# Substitutions in a minibinder against a DMP19 domain

The binder covered a largely helical surface of acidic, polar and aromatic residues on its target, the DNA mimic protein DMP19 C-terminal domain-containing protein from Spirochaetales. The 86-residue minibinder met this surface mainly through its first helix and first strand.

Target sequence: MNNLPKIKTEVIEKAKMSDDMWELLFLFIDEYVKMINSDENIIREFNPSQHTLLAFNYLYGQVCNGGFIQLIQNGYGAYIFSSPFAETVKLWGAEKTASIVKRAKPIYDKYKERLEAEVSMTDFSNLYSEITDFEPFEDEFYKIMDGDTKKINNYVLEHIHEFAEETL

Starting binder: KPKLKGFSRIQLRSLAQTGVDAYRAGKRKMYQQYRVRGEEPIEIEIEAEDPEEFAEKVLELMEEVFSEEAYERLKENFEDVLKLLE

Backbone model:
Amino acid sequence: MNNLPKIKTEVIEKAKMSDDMWELLFLFIDEYVKMINSDENIIREFNPSQHTLLAFNYLYGQVCNGGFIQLIQNGYGAYIFSSPFAETVKLWGAEKTASIVKRAKPIYDKYKERLEAEVSMTDFSNLYSEITDFEPFEDEFYKIMDGDTKKINNYVLEHIHEFAEETL
Amino acid sequence: KPKLKGFSRIQLRSLAQTGVDAYRAGKRKMYQQYRVRGEEPIEIEIEAEDPEEFAEKVLELMEEVFSEEAYERLKENFEDVLKLLE
Repeated sequence: MNNLPKIKTEVIEKAKMSDDMWELLFLFIDEYVKMINSDENIIREFNPSQHTLLAFNYLYGQVCNGGFIQLIQNGYGAYIFSSPFAETVKLWGAEKTASIVKRAKPIYDKYKERLEAEVSMTDFSNLYSEITDFEPFEDEFYKIMDGDTKKINNYVLEHIHEFAEETL
Repeated sequence: KPKLKGFSRIQLRSLAQTGVDAYRAGKRKMYQQYRVRGEEPIEIEIEAEDPEEFAEKVLELMEEVFSEEAYERLKENFEDVLKLLE
């Protein structure tokens, strides 16, 4: 089974040269999203690198928007906390991100049923006032997230074959 | 009310992707809370039953909630993200 998107080498090389470290990452993430939109079962055939890059995309965006509570409430909790994500991203050099996720996991486990339940708008807002345990880890993440994104970008740059099949 | 500003490309894409994931899961609404530490949070309710409804409601909300600069950046990226979702 071939689950790697086919991308022309010249497109990848152009993205590598961008001043925006997200340009290369989004090149691959966008292909994965297209694949999932066409066949939602395809994600089960993604390799660990595709999963890790996609998961980091969710982690970064959701935590920046509304913290770990929003990440979990929107259904991404297990993809981050109950997967090999933290172990893999550590191997890529994003050690601070991995540490944050690993230390936040007990809070996820403690509140999982409550955080993953469907809630009213009032109940959603109350989660933030009642569950404050994630805040120190969010503060840490905001400080280090762009530094670790650069490390992830460097890994992707050196391991393109794990994220896409290059074509002419 | 304070206007949302300084949203990064990844934050804007995350908002769009959340709506698509909610649509696929059959949800009728989702909630987003954007926190600017030290300021009052701005809560965003997005109810989406299909990609067109999601896009219309998000763009309407963003024009009223986000700064002019953030809104213009969002429109450029959101159109690209919507193409990926169809």

All structures and outcomes below were computed, and none was measured experimentally. Each step made one substitution in the baseline, the best binder up to that point, and only improvements were carried forward.

## 1. Q11S

Q11S shortened a first-helix glutamine that lay against target C64 and N65, hydrogen-bonding to N65 and the C64 backbone. With serine in place, the binder was predicted to bind far more loosely. No reliable bound arrangement emerged, suggesting that the reach of glutamine helped to anchor the helix.

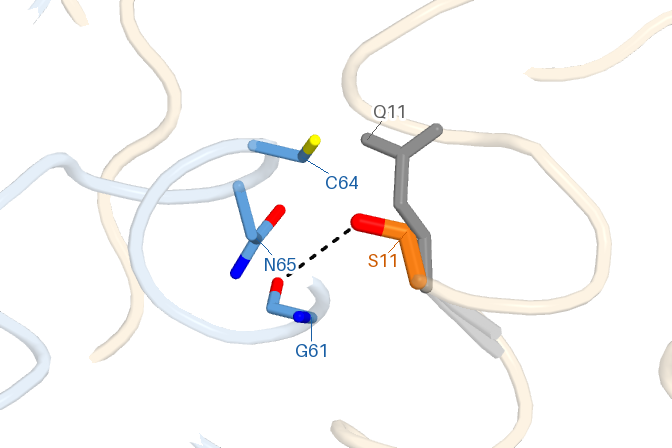
Q11S is shown with the old side chain in gray, the new one in orange, and target G61, C64 and N65 in blue. Here and below, any dashes link polar atoms that lie close in one sampled model; the discussion ignores those that don't recur across predictions.

## 2. R9V

R9V replaced a first-helix arginine that formed salt bridges with target D20 and E23 and rested on F26. Relative to the baseline, the variant was expected to bind about equally well, and it was not kept. Valine only grazed target F26, but new contacts from binder Q32, Q33 and R37 may have offset the lost salt bridges.

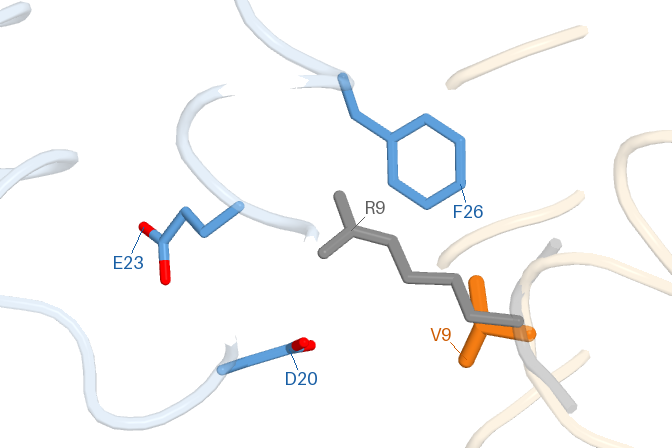
R9V is shown beside target D20, E23 and F26.

## 3. Y31M

Y31M changed a first-strand tyrosine that contacted target S120, M121 and F124 and hydrogen-bonded to the M121 backbone. In silico, affinity improved over the baseline, and the substitution was kept. Methionine lay against target V119, S120 and M121, while binder Q32 gained a hydrogen bond to target N74. A flexible nonpolar chain may have fitted this patch better than a rigid ring.

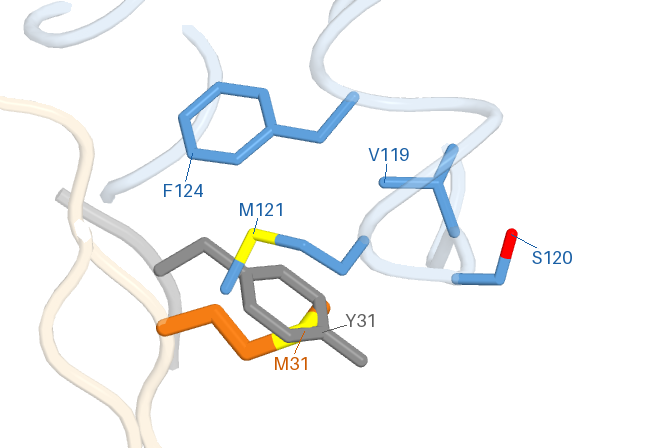
Y31M is shown with target V119, S120, M121 and F124.

## 4. R24Q

In the first helix, R24Q replaced an arginine that hydrogen-bonded to the backbone of target I36 and N37 and leaned on N37 and E40. Predicted binding deteriorated sharply. The variant could not be placed on the target with confidence, perhaps because the shorter, neutral glutamine could not sustain those backbone bonds.

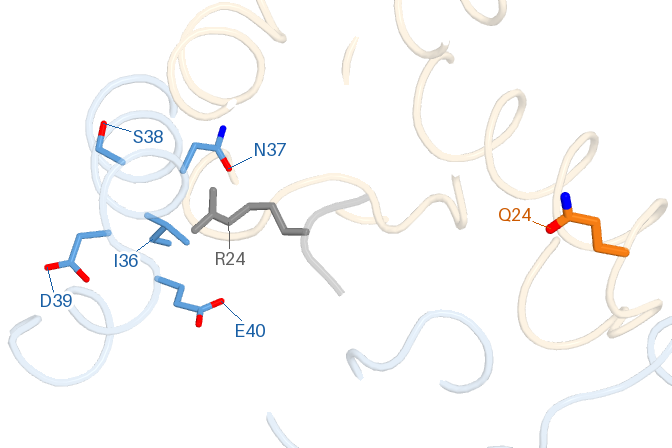
R24Q is overlaid on the earlier design's pose, near target I36, N37 and E40.

## 5. R35L

R35L altered a loop arginine that lay against target Y128 and shared a backbone-to-backbone hydrogen bond with N65. Once leucine was introduced, the modelled binder held the target more loosely. The backbone bond survived, but the side chain met target N65 and G66 instead of Y128. The loss may reflect the favorable way arginine can lie against an aromatic ring.

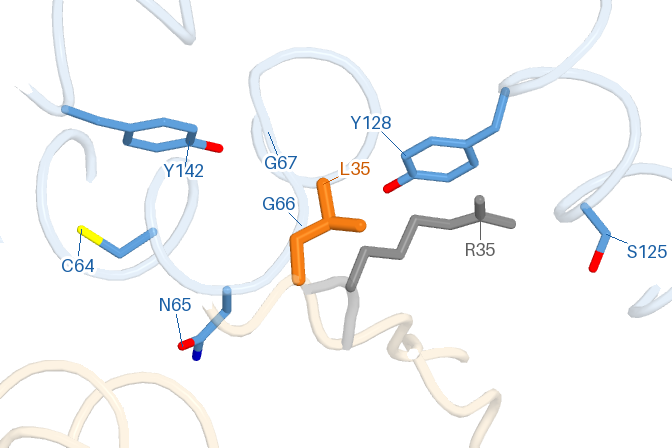
R35L is shown with target residues including N65, G66 and Y128.

## 6. Q11T

Q11T put a short, branched residue in place of the glutamine that engaged target C64 and N65. Relative to the baseline, it was predicted to bind far worse. Threonine retained hydrogen bonding to N65 but lost C64, suggesting that the N65 contacts alone were insufficient. Its low helix propensity may have added to the cost.

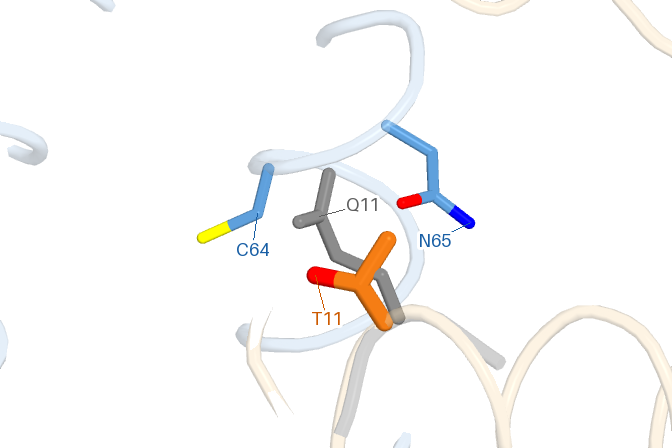
Q11T is shown beside target C64 and N65.

## 7. Q11Y

Q11Y exchanged the same glutamine, bonded to target C64 and N65, for an aromatic residue. Computed affinity declined relative to the baseline, though less than with serine or threonine. Tyrosine rested on N65 without hydrogen bonds. Its larger surface may have partly compensated, but no replacement reproduced the bond to the C64 backbone.

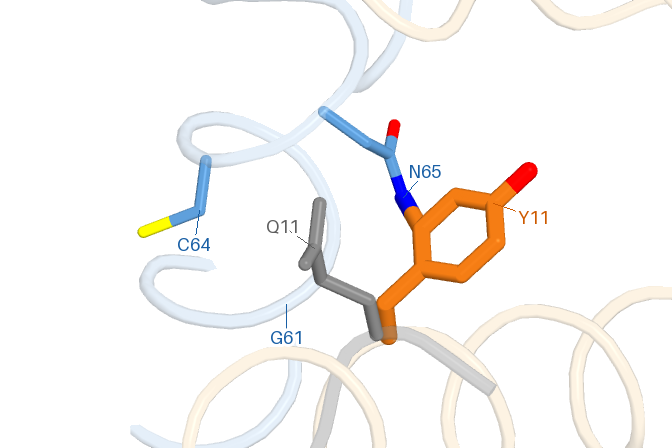
Q11Y is shown with target G61, C64 and N65.

## 8. R35Y

R35Y placed a ring at the loop position where arginine contacted target Y128 and the N65 backbone. Modelled binding deteriorated greatly. Tyrosine kept the backbone bond and touched target G66 but, like leucine, lost Y128. Binder Q33 picked up Y128 without rescuing the variant, which pointed to a specific role for the arginine side chain.

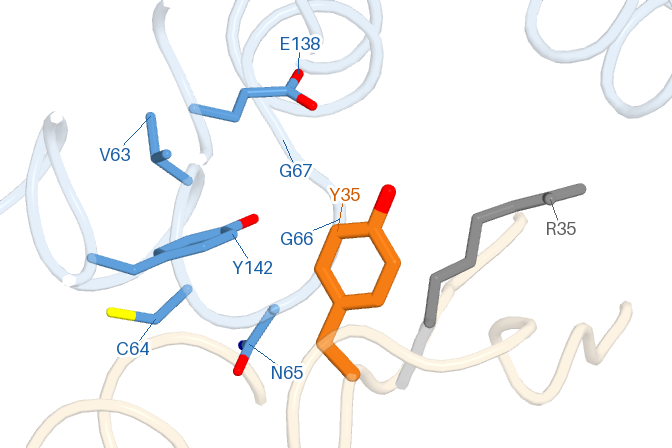
R35Y is shown with target residues including N65, G66 and Y142.

## 9. Q32E

Q32E introduced a negative charge in the first strand, where glutamine lay against target Q70 and hydrogen-bonded to N74. With glutamate there, the binder was expected to bind much more loosely. Its placement on the target became uncertain. Glutamate lacks the amide's hydrogen-bond donor, and its charge was probably costly to bury against an acidic protein.

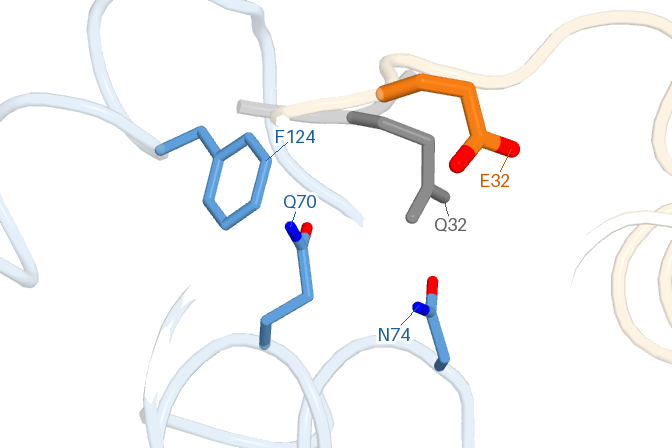
Q32E is overlaid on the earlier design's pose, with target Q70, N74 and F124.

## 10. R24Y

R24Y replaced the arginine that reached target I36, N37 and E40. Against the baseline, the variant was predicted to bind much worse. Tyrosine found no lasting partner, and binder D21 no longer rested on target Y76. Together with R24Q, this suggested a need for the length and charged, hydrogen-donating tip of arginine.

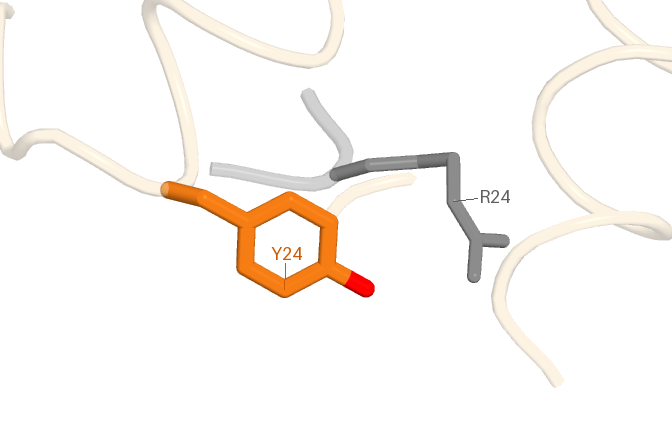
R24Y is shown with the old binder overlaid on the new pose and no target residue close enough to draw.

## 11. N77A

N77A trimmed a third-helix asparagine whose backbone hydrogen-bonded to target N37. In silico, affinity improved greatly over the baseline, and the substitution joined Y31M. Alanine made no persistent target contact, but the binder shifted, bringing its Q33, P41 and L84 against target Y128, F124 and D30, respectively, while Q17 lost contacts. Alanine favors helices and may have steadied this one, although the contacts alone did not explain so large a gain.

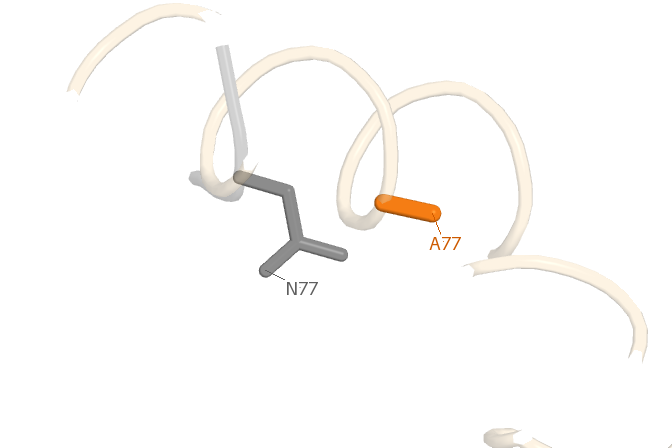
N77A is shown with the old binder overlaid on the new pose and no target residue within drawing range.

## 12. R9E

R9E reversed the charge of the arginine that paired with target D20 and E23 and touched F26. Predicted binding deteriorated severely. Glutamate still met F26 but sat close to the negative D20, and the pose shifted. Because neutral valine had been tolerated on an earlier baseline, repulsion was a likelier cause than the missing salt bridges.

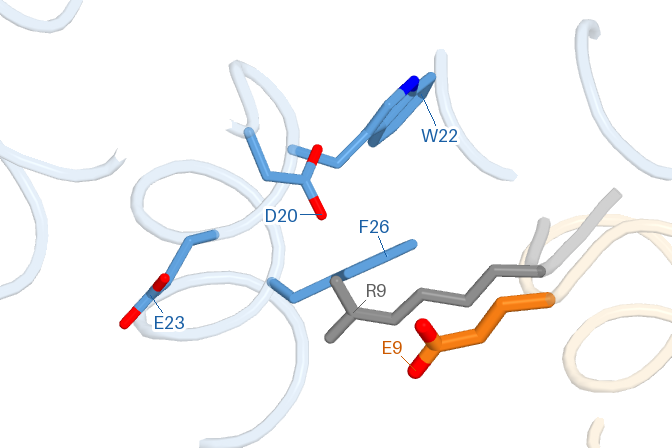
R9E is shown with target D20, W22, E23 and F26.

## 13. R13E

One helical turn along, R13E replaced an arginine that lay on target F26 and formed a salt bridge with D30. With this substitution, the modelled binder held the target far more loosely. Glutamate preserved the F26 contact but faced D30 with a like charge, probably turning attraction into repulsion.

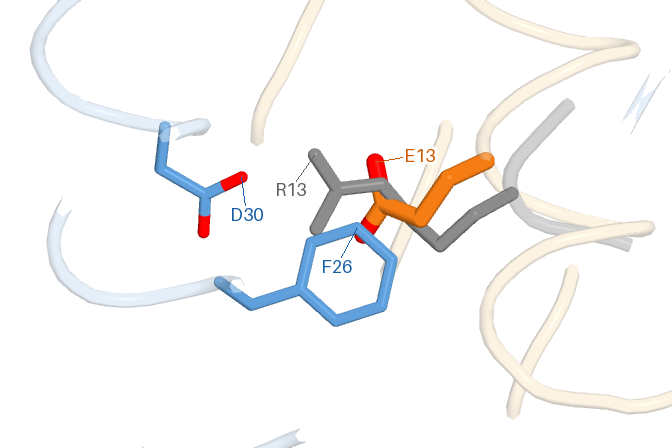
R13E is shown beside target F26 and D30.

## 14. L84Q

L84Q changed a third-helix leucine that nestled against target D30, V33 and K34 and hydrogen-bonded through its backbone to N37. Relative to the baseline, it was expected to bind worse. Glutamine merely brushed N37, the pose moved, and binder L85 lost its own contact with that residue. A polar amide seemed less suited to target V33 and the aliphatic stem of K34.

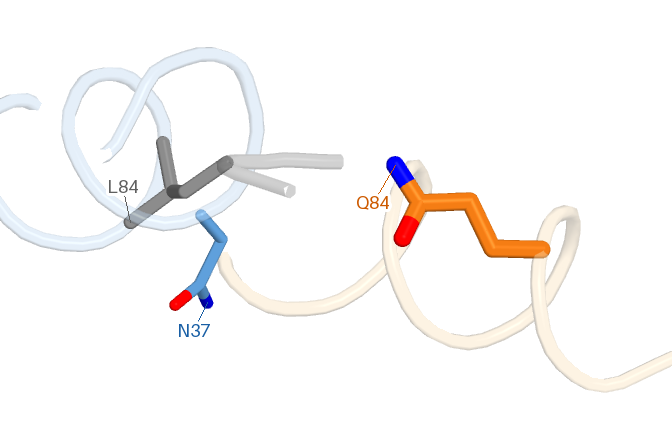
L84Q is shown near target N37, with the old binder overlaid on the new pose.

## 15. A22L

A22L enlarged a first-helix alanine that had no consistent contact with the target. Computed affinity improved over the baseline, and the substitution was carried forward. Leucine also stayed off the target, but neighboring binder D21 gained hydrogen bonds to target Y58 and Y76, and binder M31 regained target V119. The effect was presumably indirect, perhaps through better packing within the binder.

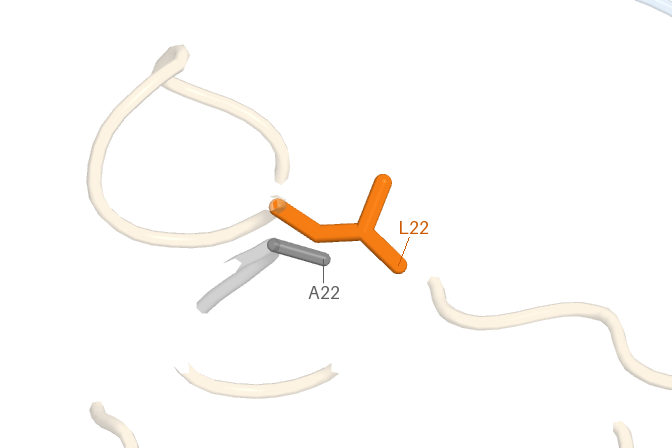
A22L is shown with no target residue near enough to draw.

## 16. Q33I

Q33I replaced a first-strand glutamine that contacted target M121 and F124 and hydrogen-bonded to S125 and, through its backbone, Q70. Modelled binding deteriorated. Isoleucine kept the backbone bond and extended its packing to target S125 and Y128, but the S125 hydrogen bond disappeared, as did that between binder Q32 and target N74. The added packing apparently did not repay these polar losses.

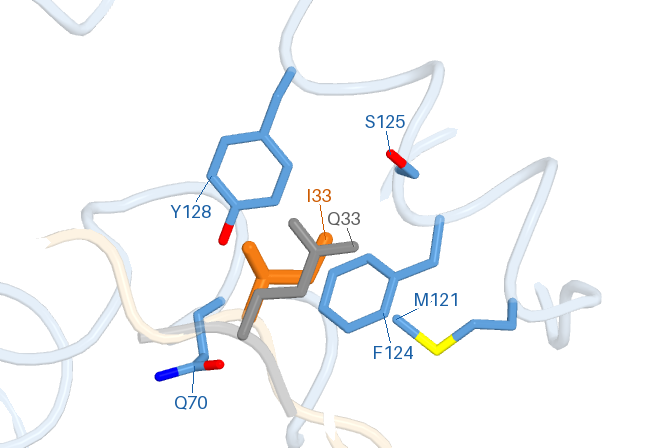
Q33I is shown with target Q70, M121, F124, S125 and Y128.

## 17. E76K

E76K reversed the charge of a third-helix glutamate with no stable partner on the target. With lysine in place, the binder was predicted to bind about as before, and the baseline was retained. Lysine likewise made no lasting contact, suggesting that charge mattered little here.

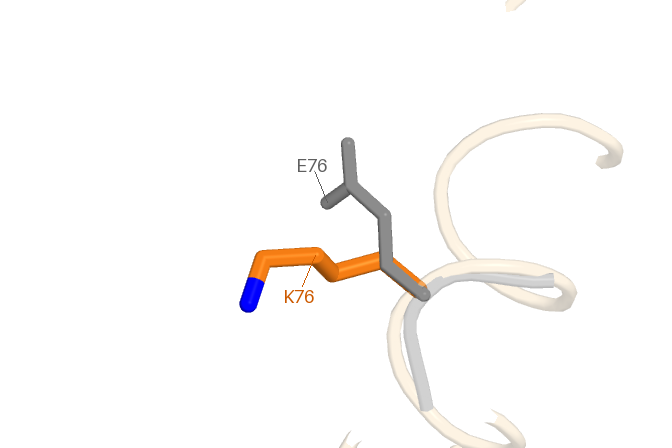
E76K is shown with no target residue within drawing range.

## The resulting design and the target's preferences

The best design was Y31M/N77A/A22L. It was predicted to bind far better than the start, with a confidently modelled interface.

Final binder: KPKLKGFSRIQLRSLAQTGVDLYRAGKRKMMQQYRVRGEEPIEIEIEAEDPEEFAEKVLELMEEVFSEEAYERLKEAFEDVLKLLE

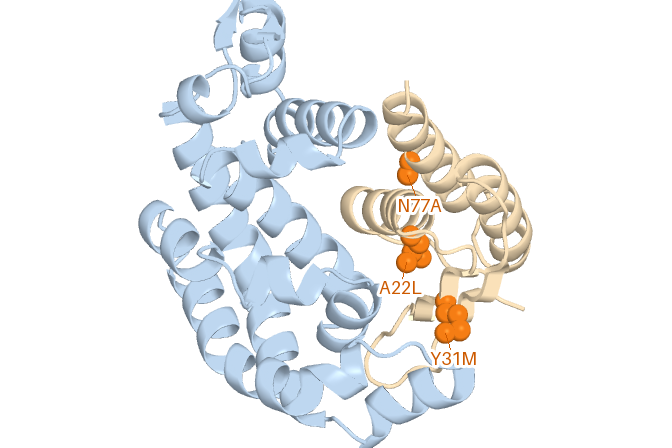
The final complex is shown with the target in pale blue, the binder in pale orange, and binder side chains L22, M31 and A77 as orange spheres.

The predictions favored a first helix with long, hydrogen-bonding side chains: glutamine at binder position 11 for target C64 and N65, and arginine at 24 for the backbone of target I36 and N37. Arginine at 13 complemented target D30, whereas position 9 accepted arginine or valine. Binder I10 lay against target W22, F26 and Y60 but was never varied.

Along the binder's first strand and the following loop, they favored methionine at 31 for target V119 to M121, glutamines at 32 and 33 for target N74 and S125, and arginine at 35 for target Y128. In the third helix, nonpolar leucine at 84 suited the patch around target V33. Away from direct contact, leucine at 22 and alanine at 77 were preferred, possibly for supporting the fold.

The predictions argued against negative charge at binder positions 9, 13 and 32, shorter or aromatic replacements at 11, 24 and 35, a polar residue at 84, and trading the side-chain hydrogen bond at 33 for nonpolar packing.